# A helical minibinder on the strands of a DUF1842 domain

The surface that the binder covers is a run of β-strands and adjoining loops on a DUF1842 domain-containing protein from Kordia. It mixes aromatic, aliphatic, polar and charged side chains with several glycines.

The target sequence, which may be one domain of the protein: MSTLIIRGTMGSTVNLNSPIVNFNLTADPETHKVHGSVEITLGNPGDKPYKGNVTGTLYATGFKQFVKVISLNGYIPSNNPITPIEFGFNANMGLEADGEGVAGFNFKGQHFEELPVTYKIMEL

The starting design, a 66-residue minibinder with three helices: DEFEELLRRAKSSDSRIAAFFREAMIPYEKALREARSGDDSPEEIEHYEFSRRFFIRILKKALAEQ

Modelled complex:
């Protein structure tokens, strides 16, 4: 079984205040384990991106609309380099066959749902 | 219970759909039951509730496409 590289974005460019999550994930289809990194931009003017590592689970669904579902969680460091604070992050996304999907996430006490996903998968 | 009704409909249509969502929901339902008596943070509880709502939403979409 080949390792999967799953890269993409949660969020909408149509909404200027939409959060954006760029993700770069490695998934093992046999163990269902996922790990990787995210870059989170919360849509506030002047706010720097948050970058951190995540782990999670890949589900291959066996049904047509969502070929994969991915759950992610992690602790993301503050984007202020002086502060040692970390923030909890969790997300769920459903990936459709055509490189599109839907997701939601929680971060810094904010909750976002119904975010569009665009992604690509590479087999190694 | 909306989730159980949706699972019943899924089982009648495609038992693999029902099995998938039953299995995916187990850890979140367990965590929510245990959170009432534990020290879980508000963020952890919100995560479990979000995941439960997310899987219900995905199940609804899967059934609408049948």
């Amino acid at each position: 079984m080949s390792t999967l590289i799953i890269r993409g974005t949660m969020g909408s460019t149509v909404n200027l205040n939409s959060p954006i999550v760029n993700f770069n994930l490695t998934a093992d289809p046999e163990t269902h384990k996922v790990h990787g990194s995210v870059e989170i931009t919360l849509g506030n003017p002047g706010d720097k991106p948050y970058k951190g590592n995540v782990t999670g689970t890949l589900y291959a669904t066996g049904f047509k609309q969502f070929v994969k579902v991915i759950s992610l969680n992690g602790y993301i460091p503050s984007n202020n380099p002086i502060t040692p604070i970390e923030f909890g992050f969790n997300a769920n996304m459903g990936l459709e066959a055509d490189g599109e999907g839907v997701a939601g996430f929680n971060f810094k006490g904010q909750h976002f749902e119904e975010l569009p996903v665009t992604y690509k998968i590479m087999e190694l | 219970d909306e989730f159980e009704e949706l699972l019943r409909r899924a089982k009648s249509s495609d038992s693999r759909i029902a099995a998938f969502f039953r299995e995916a929901m187990i850890p979140y339902e367990k965590a929510l039951r245990e959170a009432r008596s534990g020290d879980d943070s508000p963020e952890e509880i919100e995560h479990y509730e979000f995941s439960r709502r997310f899987f219900i939403r995905i199940l609804k979409k899967a059934l609408a496409e049948q």

All structures here are computed, and every verdict on binding comes from a prediction about the interface, not from a measurement. Each mutant is compared with the parent, the best design up to that point. Mutations are always in the binder. The model cannot place the starting design on the target with confidence.

## Along the binder's helices

Problem: What does I58T, in helix 3, do to predicted binding?

Solution: Computed binding goes down. Threonine is smaller and more polar than isoleucine, and less suited to a helix. Neither design has a reliable placement, so contacts cannot explain the loss.

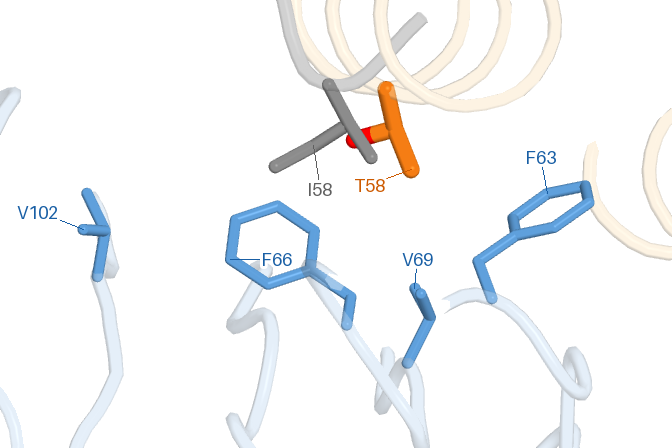
I58T near target Phe63, Phe66, Val69 and Val102, with the old side chain gray, the new one orange and target residues blue, as in all close-ups. Here and below, any dashes link polar atoms that lie close in one sampled model; the text follows the consensus of the predictions, so the two can differ.

Problem: How does R16Q+R53K+A62Y compare with the parent?

Solution: By the model, it is less likely to bind. Helix 2 loses a positive charge, while helix 3 swaps one basic residue for another and gains an aromatic ring. The placement stays uncertain, and no single mutation can be blamed.

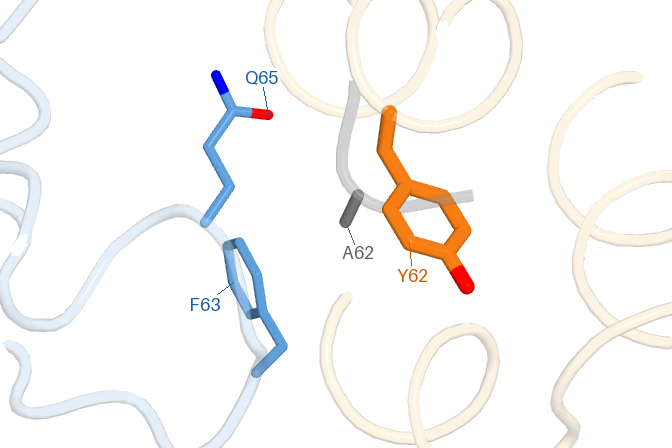
A62Y near target Phe63 and Gln65.

Problem: All of S51T+F54L+E65S lies in helix 3. What is the result?

Solution: It is a predicted loss. The mutant adds a methyl group, replaces a ring with a branched chain and removes a negative charge. With no dependable binding geometry before or after, their separate effects are unknown.

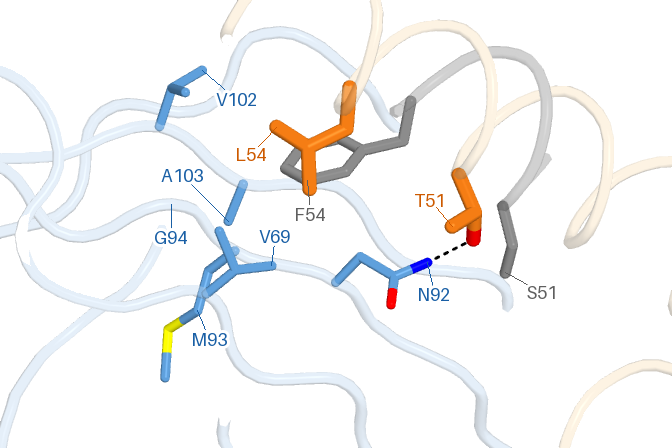
F54L and S51T near target Val69, Asn92, Met93 and Val102.

Problem: What is expected of E43A+A62F, at opposite ends of helix 3?

Solution: The pair is expected to enhance affinity, and it becomes the parent. The binder now has a defined position on the target. Its Ala43 only grazes target Tyr75 and Asn90, and its Phe62 holds no consistent contact, so direct interactions explain little. Losing a charge or adding a hydrophobic ring may help, but the two are not tested apart.

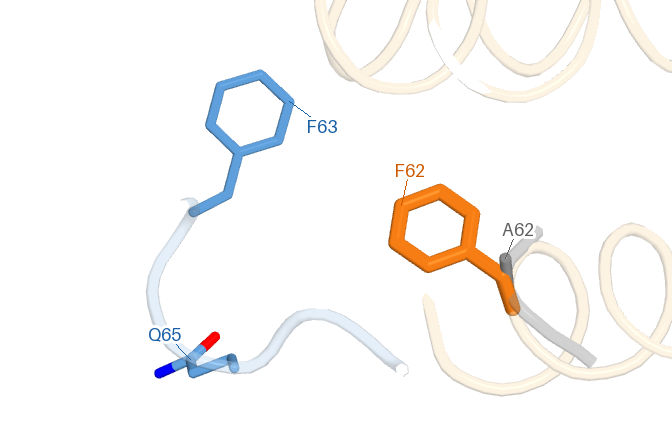
A62F near target Phe63 and Gln65.

## Helix 3 against the strands

Problem: Which way does R16Q+E46F+F50L move the prediction?

Solution: Computed binding goes down sharply, and the placement becomes uncertain. In the parent, binder Phe50 rests on target Ala91, Asn92, Gly104, His111 and Glu113. Binder Glu46 hydrogen-bonds to target Asn90, while Arg16 just brushes target Phe63. Leucine lacks the flat face of a ring and phenylalanine cannot replace the hydrogen bond, so either helix 3 mutation could be costly.

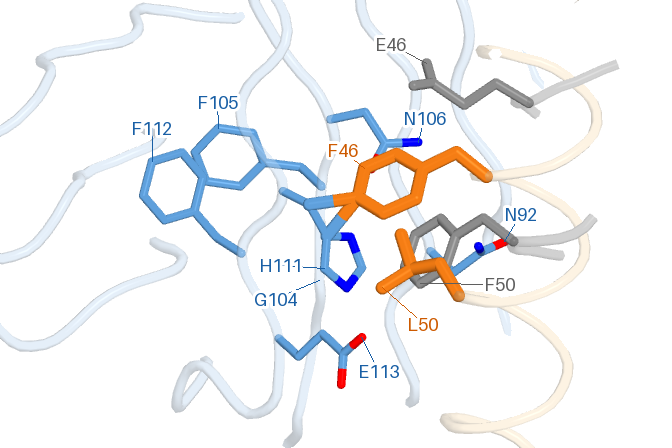
F50L and E46F near target Asn92, Gly104, Asn106, His111 and Glu113.

Problem: What follows from the charge reversal E46K?

Solution: A predicted loss follows. Binder Glu46 accepts a hydrogen bond from target Asn90 and lies against Asn106, whereas the lysine mutant has no clear docking position. Lysine can donate hydrogen bonds but cannot accept them, which may be why it fails to stand in here.

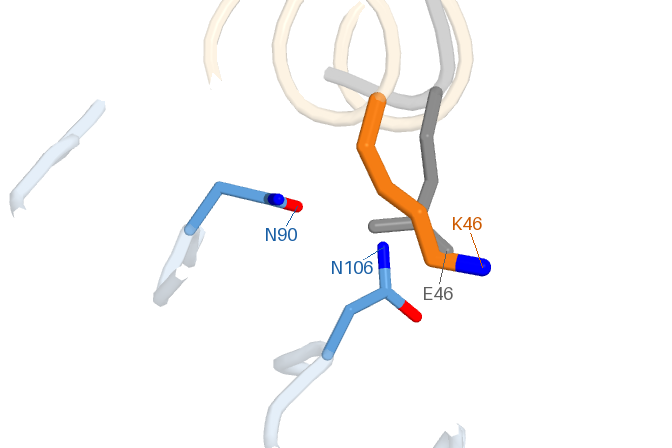
E46K near target Asn90 and Asn106.

Problem: How does the helix 3 mutant H47R+F50I+S51D fare?

Solution: The model finds it much less likely to bind and no longer settles on a placement. In the parent, binder His47 hydrogen-bonds to target Ser71 and touches Asn73 and Asn90, while binder Ser51 hydrogen-bonds to target Asn92. The mutant puts charges at both positions and removes the Phe50 ring between them. Burying charges and losing packing are both plausible costs.

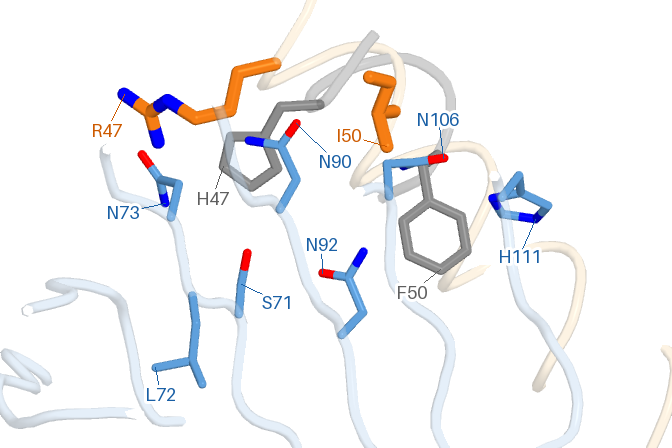
F50I and H47R near target Ser71, Asn73, Asn90, Asn92 and His111.

## Helices 1 and 2

Problem: Does R9E, in helix 1, change the prediction?

Solution: Yes, it is expected to reduce affinity, and the binding geometry becomes unclear. Binder Arg9 has no lasting contact with the target, so the interface offers no explanation. An effect on the binder's own fold or overall charge is possible.

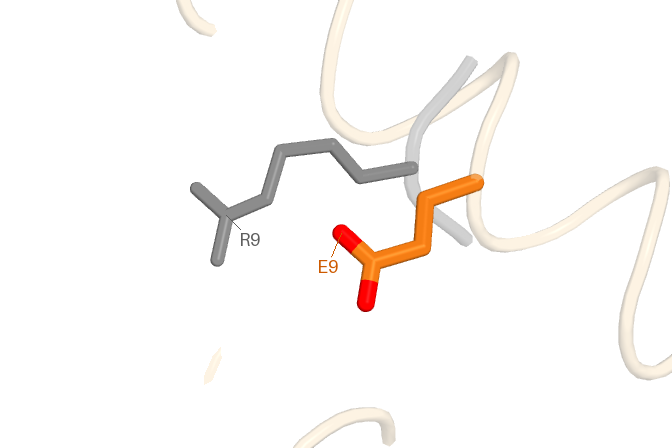
R9E, with no target residue close enough to be drawn.

Problem: What happens with R16P+F20L in helix 2?

Solution: There is a large predicted loss, with no reliable placement. In the parent, binder Phe20 lies against target Tyr59 and Thr61, and Arg16 makes only glancing contact with target Phe63. Proline restricts the backbone and lacks an amide hydrogen, so it may disturb this part of the helix. This mutant alone cannot separate that from the change at position 20.

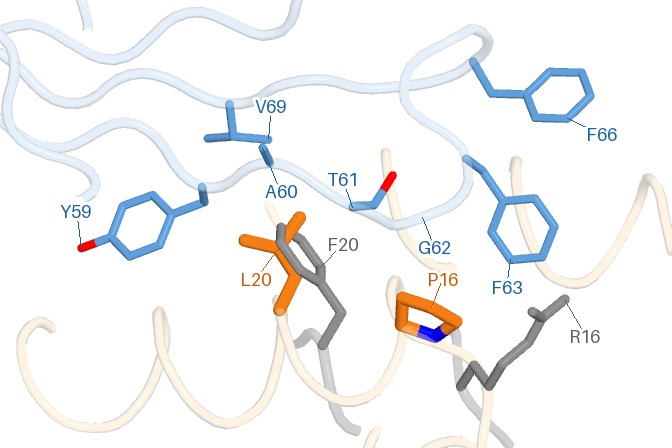
F20L and R16P near target Tyr59, Thr61, Phe63 and Val69.

Problem: F21M exchanges one hydrophobic side chain for another. How does it compare?

Solution: Computed binding goes down, and the model is unsure where the binder sits. Binder Phe21 makes no persistent target contact in this parent, so no lost contact accounts for the result. Its rigid ring may support the helical bundle better than flexible methionine does.

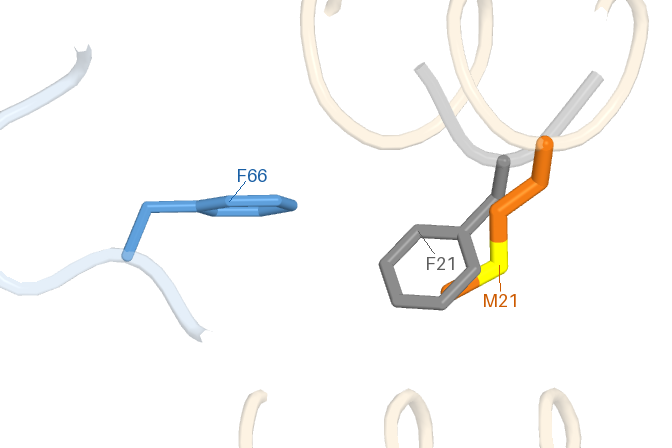
F21M near target Phe66, with the mutant laid onto the parent's pose.

Problem: What is the effect of R16E+Y28K?

Solution: The mutant is less likely to bind, by the model, and its position is poorly defined. Binder Tyr28 hydrogen-bonds to target Tyr59 and Ser71 in the parent, and lysine is unlikely to reproduce the geometry of a hydroxyl held on a rigid ring. The charge reversal at position 16, beside target Phe63, may also contribute.

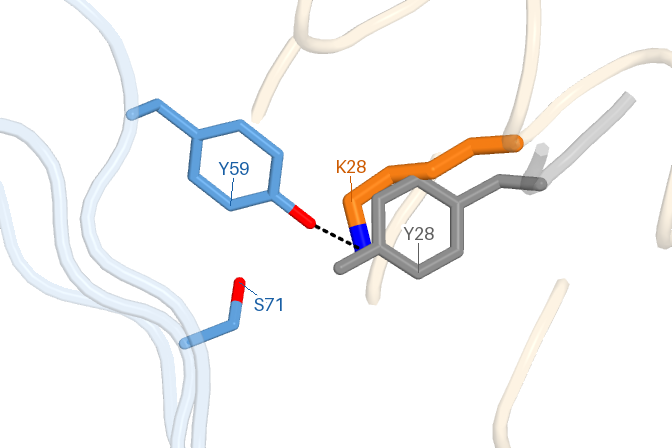
Y28K near target Tyr59 and Ser71.

## The middle and edges of the site

Problem: Where does A43I+F54M stand relative to the parent?

Solution: It shows a predicted loss and cannot be placed confidently. Binder Phe54 covers target Val69, Asn92, Met93 and Gly94, while Ala43 sits at the rim by target Tyr75 and Asn90. Methionine may fit the patch less well, or β-branched isoleucine may suit the start of helix 3 poorly.

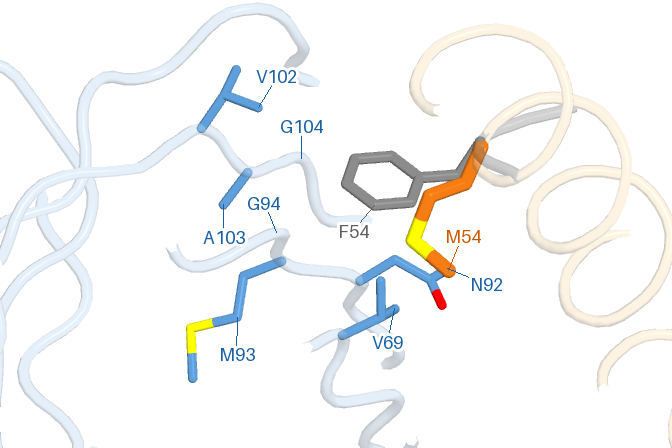
F54M near target Val69, Asn92, Met93 and Gly94, with the mutant laid onto the parent's pose.

Problem: What does the model make of R16H+A24N+A43L?

Solution: It expects reduced affinity and finds no firm placement. Binder Ala24 lies against target Tyr59, where a larger, polar asparagine may fit badly. Positions 16 and 43 touch the target only lightly in the parent, but their mutations cannot be excluded as causes.

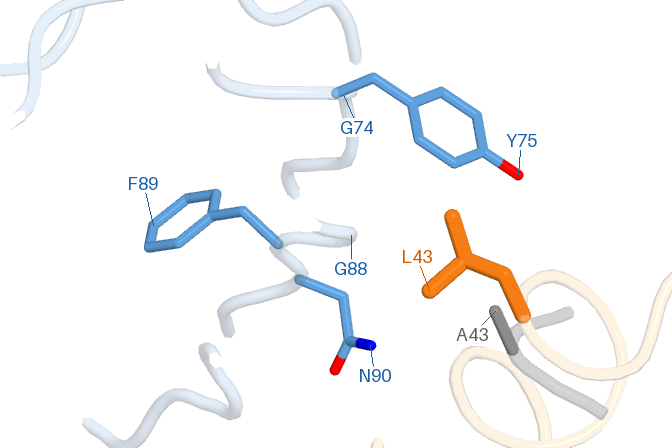
A43L near target Tyr75, Phe89 and Asn90.

Problem: How does computed binding respond to A24E+F50N?

Solution: It goes down steeply, and the docking becomes uncertain. Two nonpolar contacts are given polar side chains: binder position 24 against target Tyr59, and position 50 over target Gly104 and His111. Each probably gives up hydrophobic packing and is harder to strip of water.

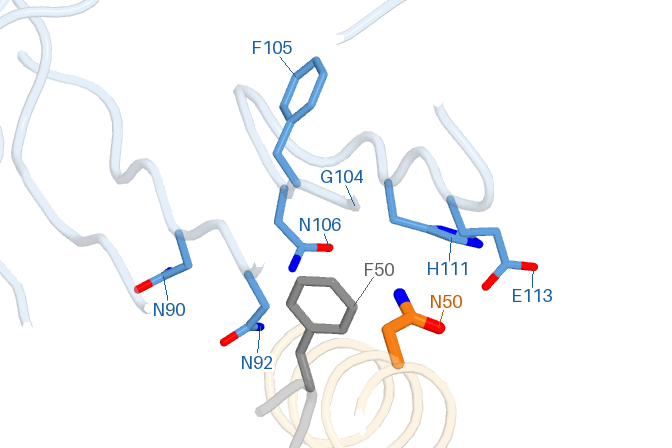
F50N near target Asn92, Gly104, His111 and Glu113.

Problem: F54W enlarges an aromatic side chain. What is the outcome?

Solution: The outcome is a predicted loss, again without a dependable geometry. Binder Phe54 already reaches target Val69 and the stretch from Asn92 to Gly94. Since this is a single mutation, a fair inference is that tryptophan's double ring is too bulky for that space.

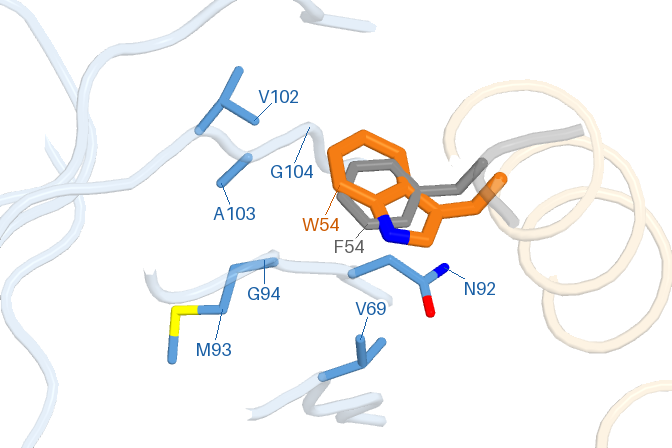
F54W near target Val69, Asn92, Met93, Gly94 and Val102.

## Aromatic positions at the interface

Problem: How does S15H+H47F+F54L measure up?

Solution: Computed binding goes up, and this mutant becomes the parent. The binder shifts on the target. Where His47 hydrogen-bonded to target Ser71, Phe47 lies across target Asn90, Ala91, Asn92, Phe105, Asn106 and His111. Binder Leu54 keeps only Asn92 and Met93 from the Phe54 patch, and position 15 stays without a stable contact.

Binder Tyr28 trades its hydrogen bond with target Tyr59 for one with Asn92, and the Ala43 backbone gains one with target Asn106. Binder Glu46 loses its bond to target Asn90 and meets His111, while Phe20 leaves target Thr61. The broad packing of Phe47 is a plausible source of the gain, especially as F54L also appeared in a losing mutant, but no mutation is isolated.

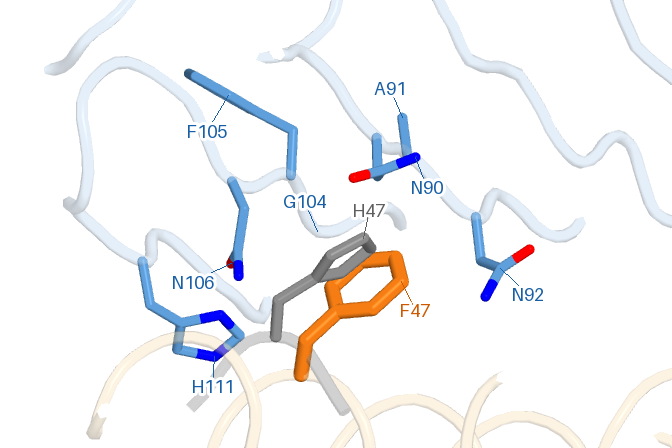
H47F near target Asn90, Ala91, Phe105, Asn106 and His111, with the old binder laid onto the new pose.

Problem: What does F50S+Q66V do to this parent?

Solution: It is expected to reduce affinity greatly, and the model loses confidence in the placement. Binder Phe50 covers target Ala103, Gly104, His111 and Glu113, an area serine is too small to fill. Binder Gln66 merely skims target Phe63. Position 50 is the likelier cause, since every mutant replacing that ring shows a large predicted loss, though always alongside other mutations.

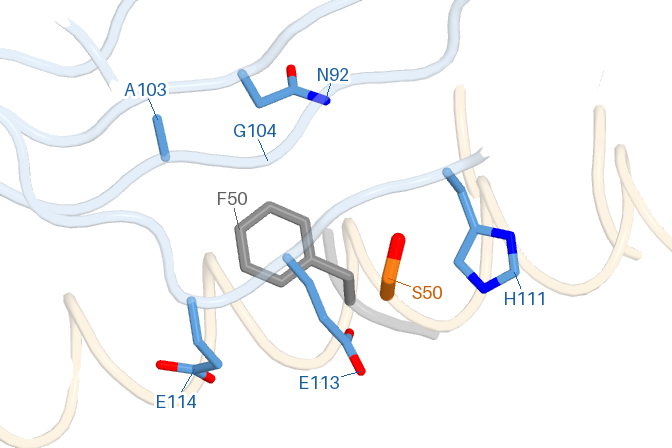
F50S near target Ala103, Gly104, His111 and Glu113.

Problem: What is predicted for F20L on its own?

Solution: It brings a large predicted gain and is kept. Binder Phe20 touched target Tyr59, whereas Leu20 contacts both Tyr59 and His32. Nearby, binder Asp14 gains a hydrogen bond to target Thr61, Arg16 settles against Thr61, and Ile17 meets target Ala60. The smaller side chain may let helix 2 sit closer to this loop. The result also points to proline as the trouble in R16P+F20L, although that mutant had a different parent.

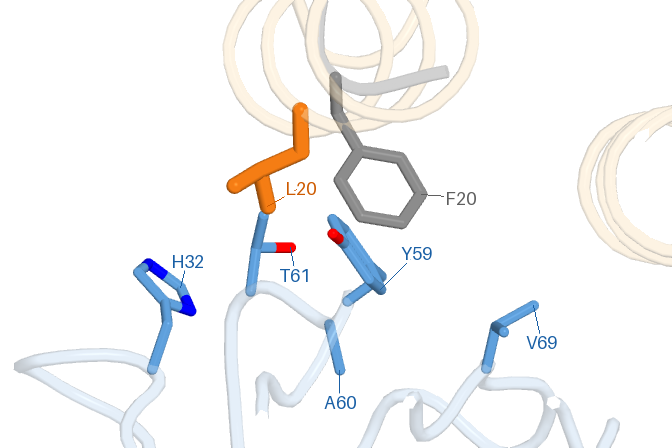
F20L near target His32, Tyr59, Ala60, Thr61 and Val69.

## The whole interface

The best design overall carries S15H+F20L+E43A+H47F+F54L+A62F. It has a confidently modelled interface and is predicted to bind far better than the starting design.

Its sequence: DEFEELLRRAKSSDHRIAALFREAMIPYEKALREARSGDDSPAEIEFYEFSRRLFIRILKKFLAEQ

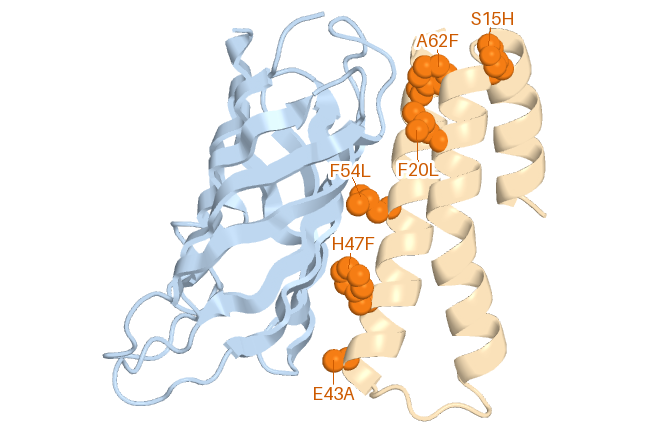
The final complex, with the target pale blue, the binder pale orange and the side chains that differ from the start shown as orange spheres.

The predictions favor a hydrophobic face on helix 3, laid along the target's strands. Binder positions 47 and 50 suit phenylalanine, covering the region around target Ala91, Gly104, Phe105 and His111. A glycine leaves the strand surface open for such a flat ring. Binder Leu54, Phe55, Ile58 and Phe62 extend the packing over target Met93, Gly94, Val69 and Val67.

On helix 2, the model favors nonpolar side chains around target Tyr59: leucine at binder position 20, phenylalanine at 21 and alanine at 24. Binder Asp14, Arg16 and Ile17 meet the loop at target Thr61.

Polar groups complete the modelled interface. Binder Tyr28 and Ser51 hydrogen-bond to target Asn92, and the Ala43 backbone to Asn106. Basic residues face the target's acidic edge, with binder Arg53 pairing with Glu113, Arg57 with Glu96 and Glu114, and Lys61 with Glu96, though none of these salt bridges is tested alone.

The predictions argue against tryptophan at binder position 54, methionine at 21, threonine at 58 and charge reversal at 9 or 46, each tested singly on an earlier parent. Less directly, from combined mutants, they disfavor losing the ring at 50 or 28, a polar side chain at 24 and proline at 16.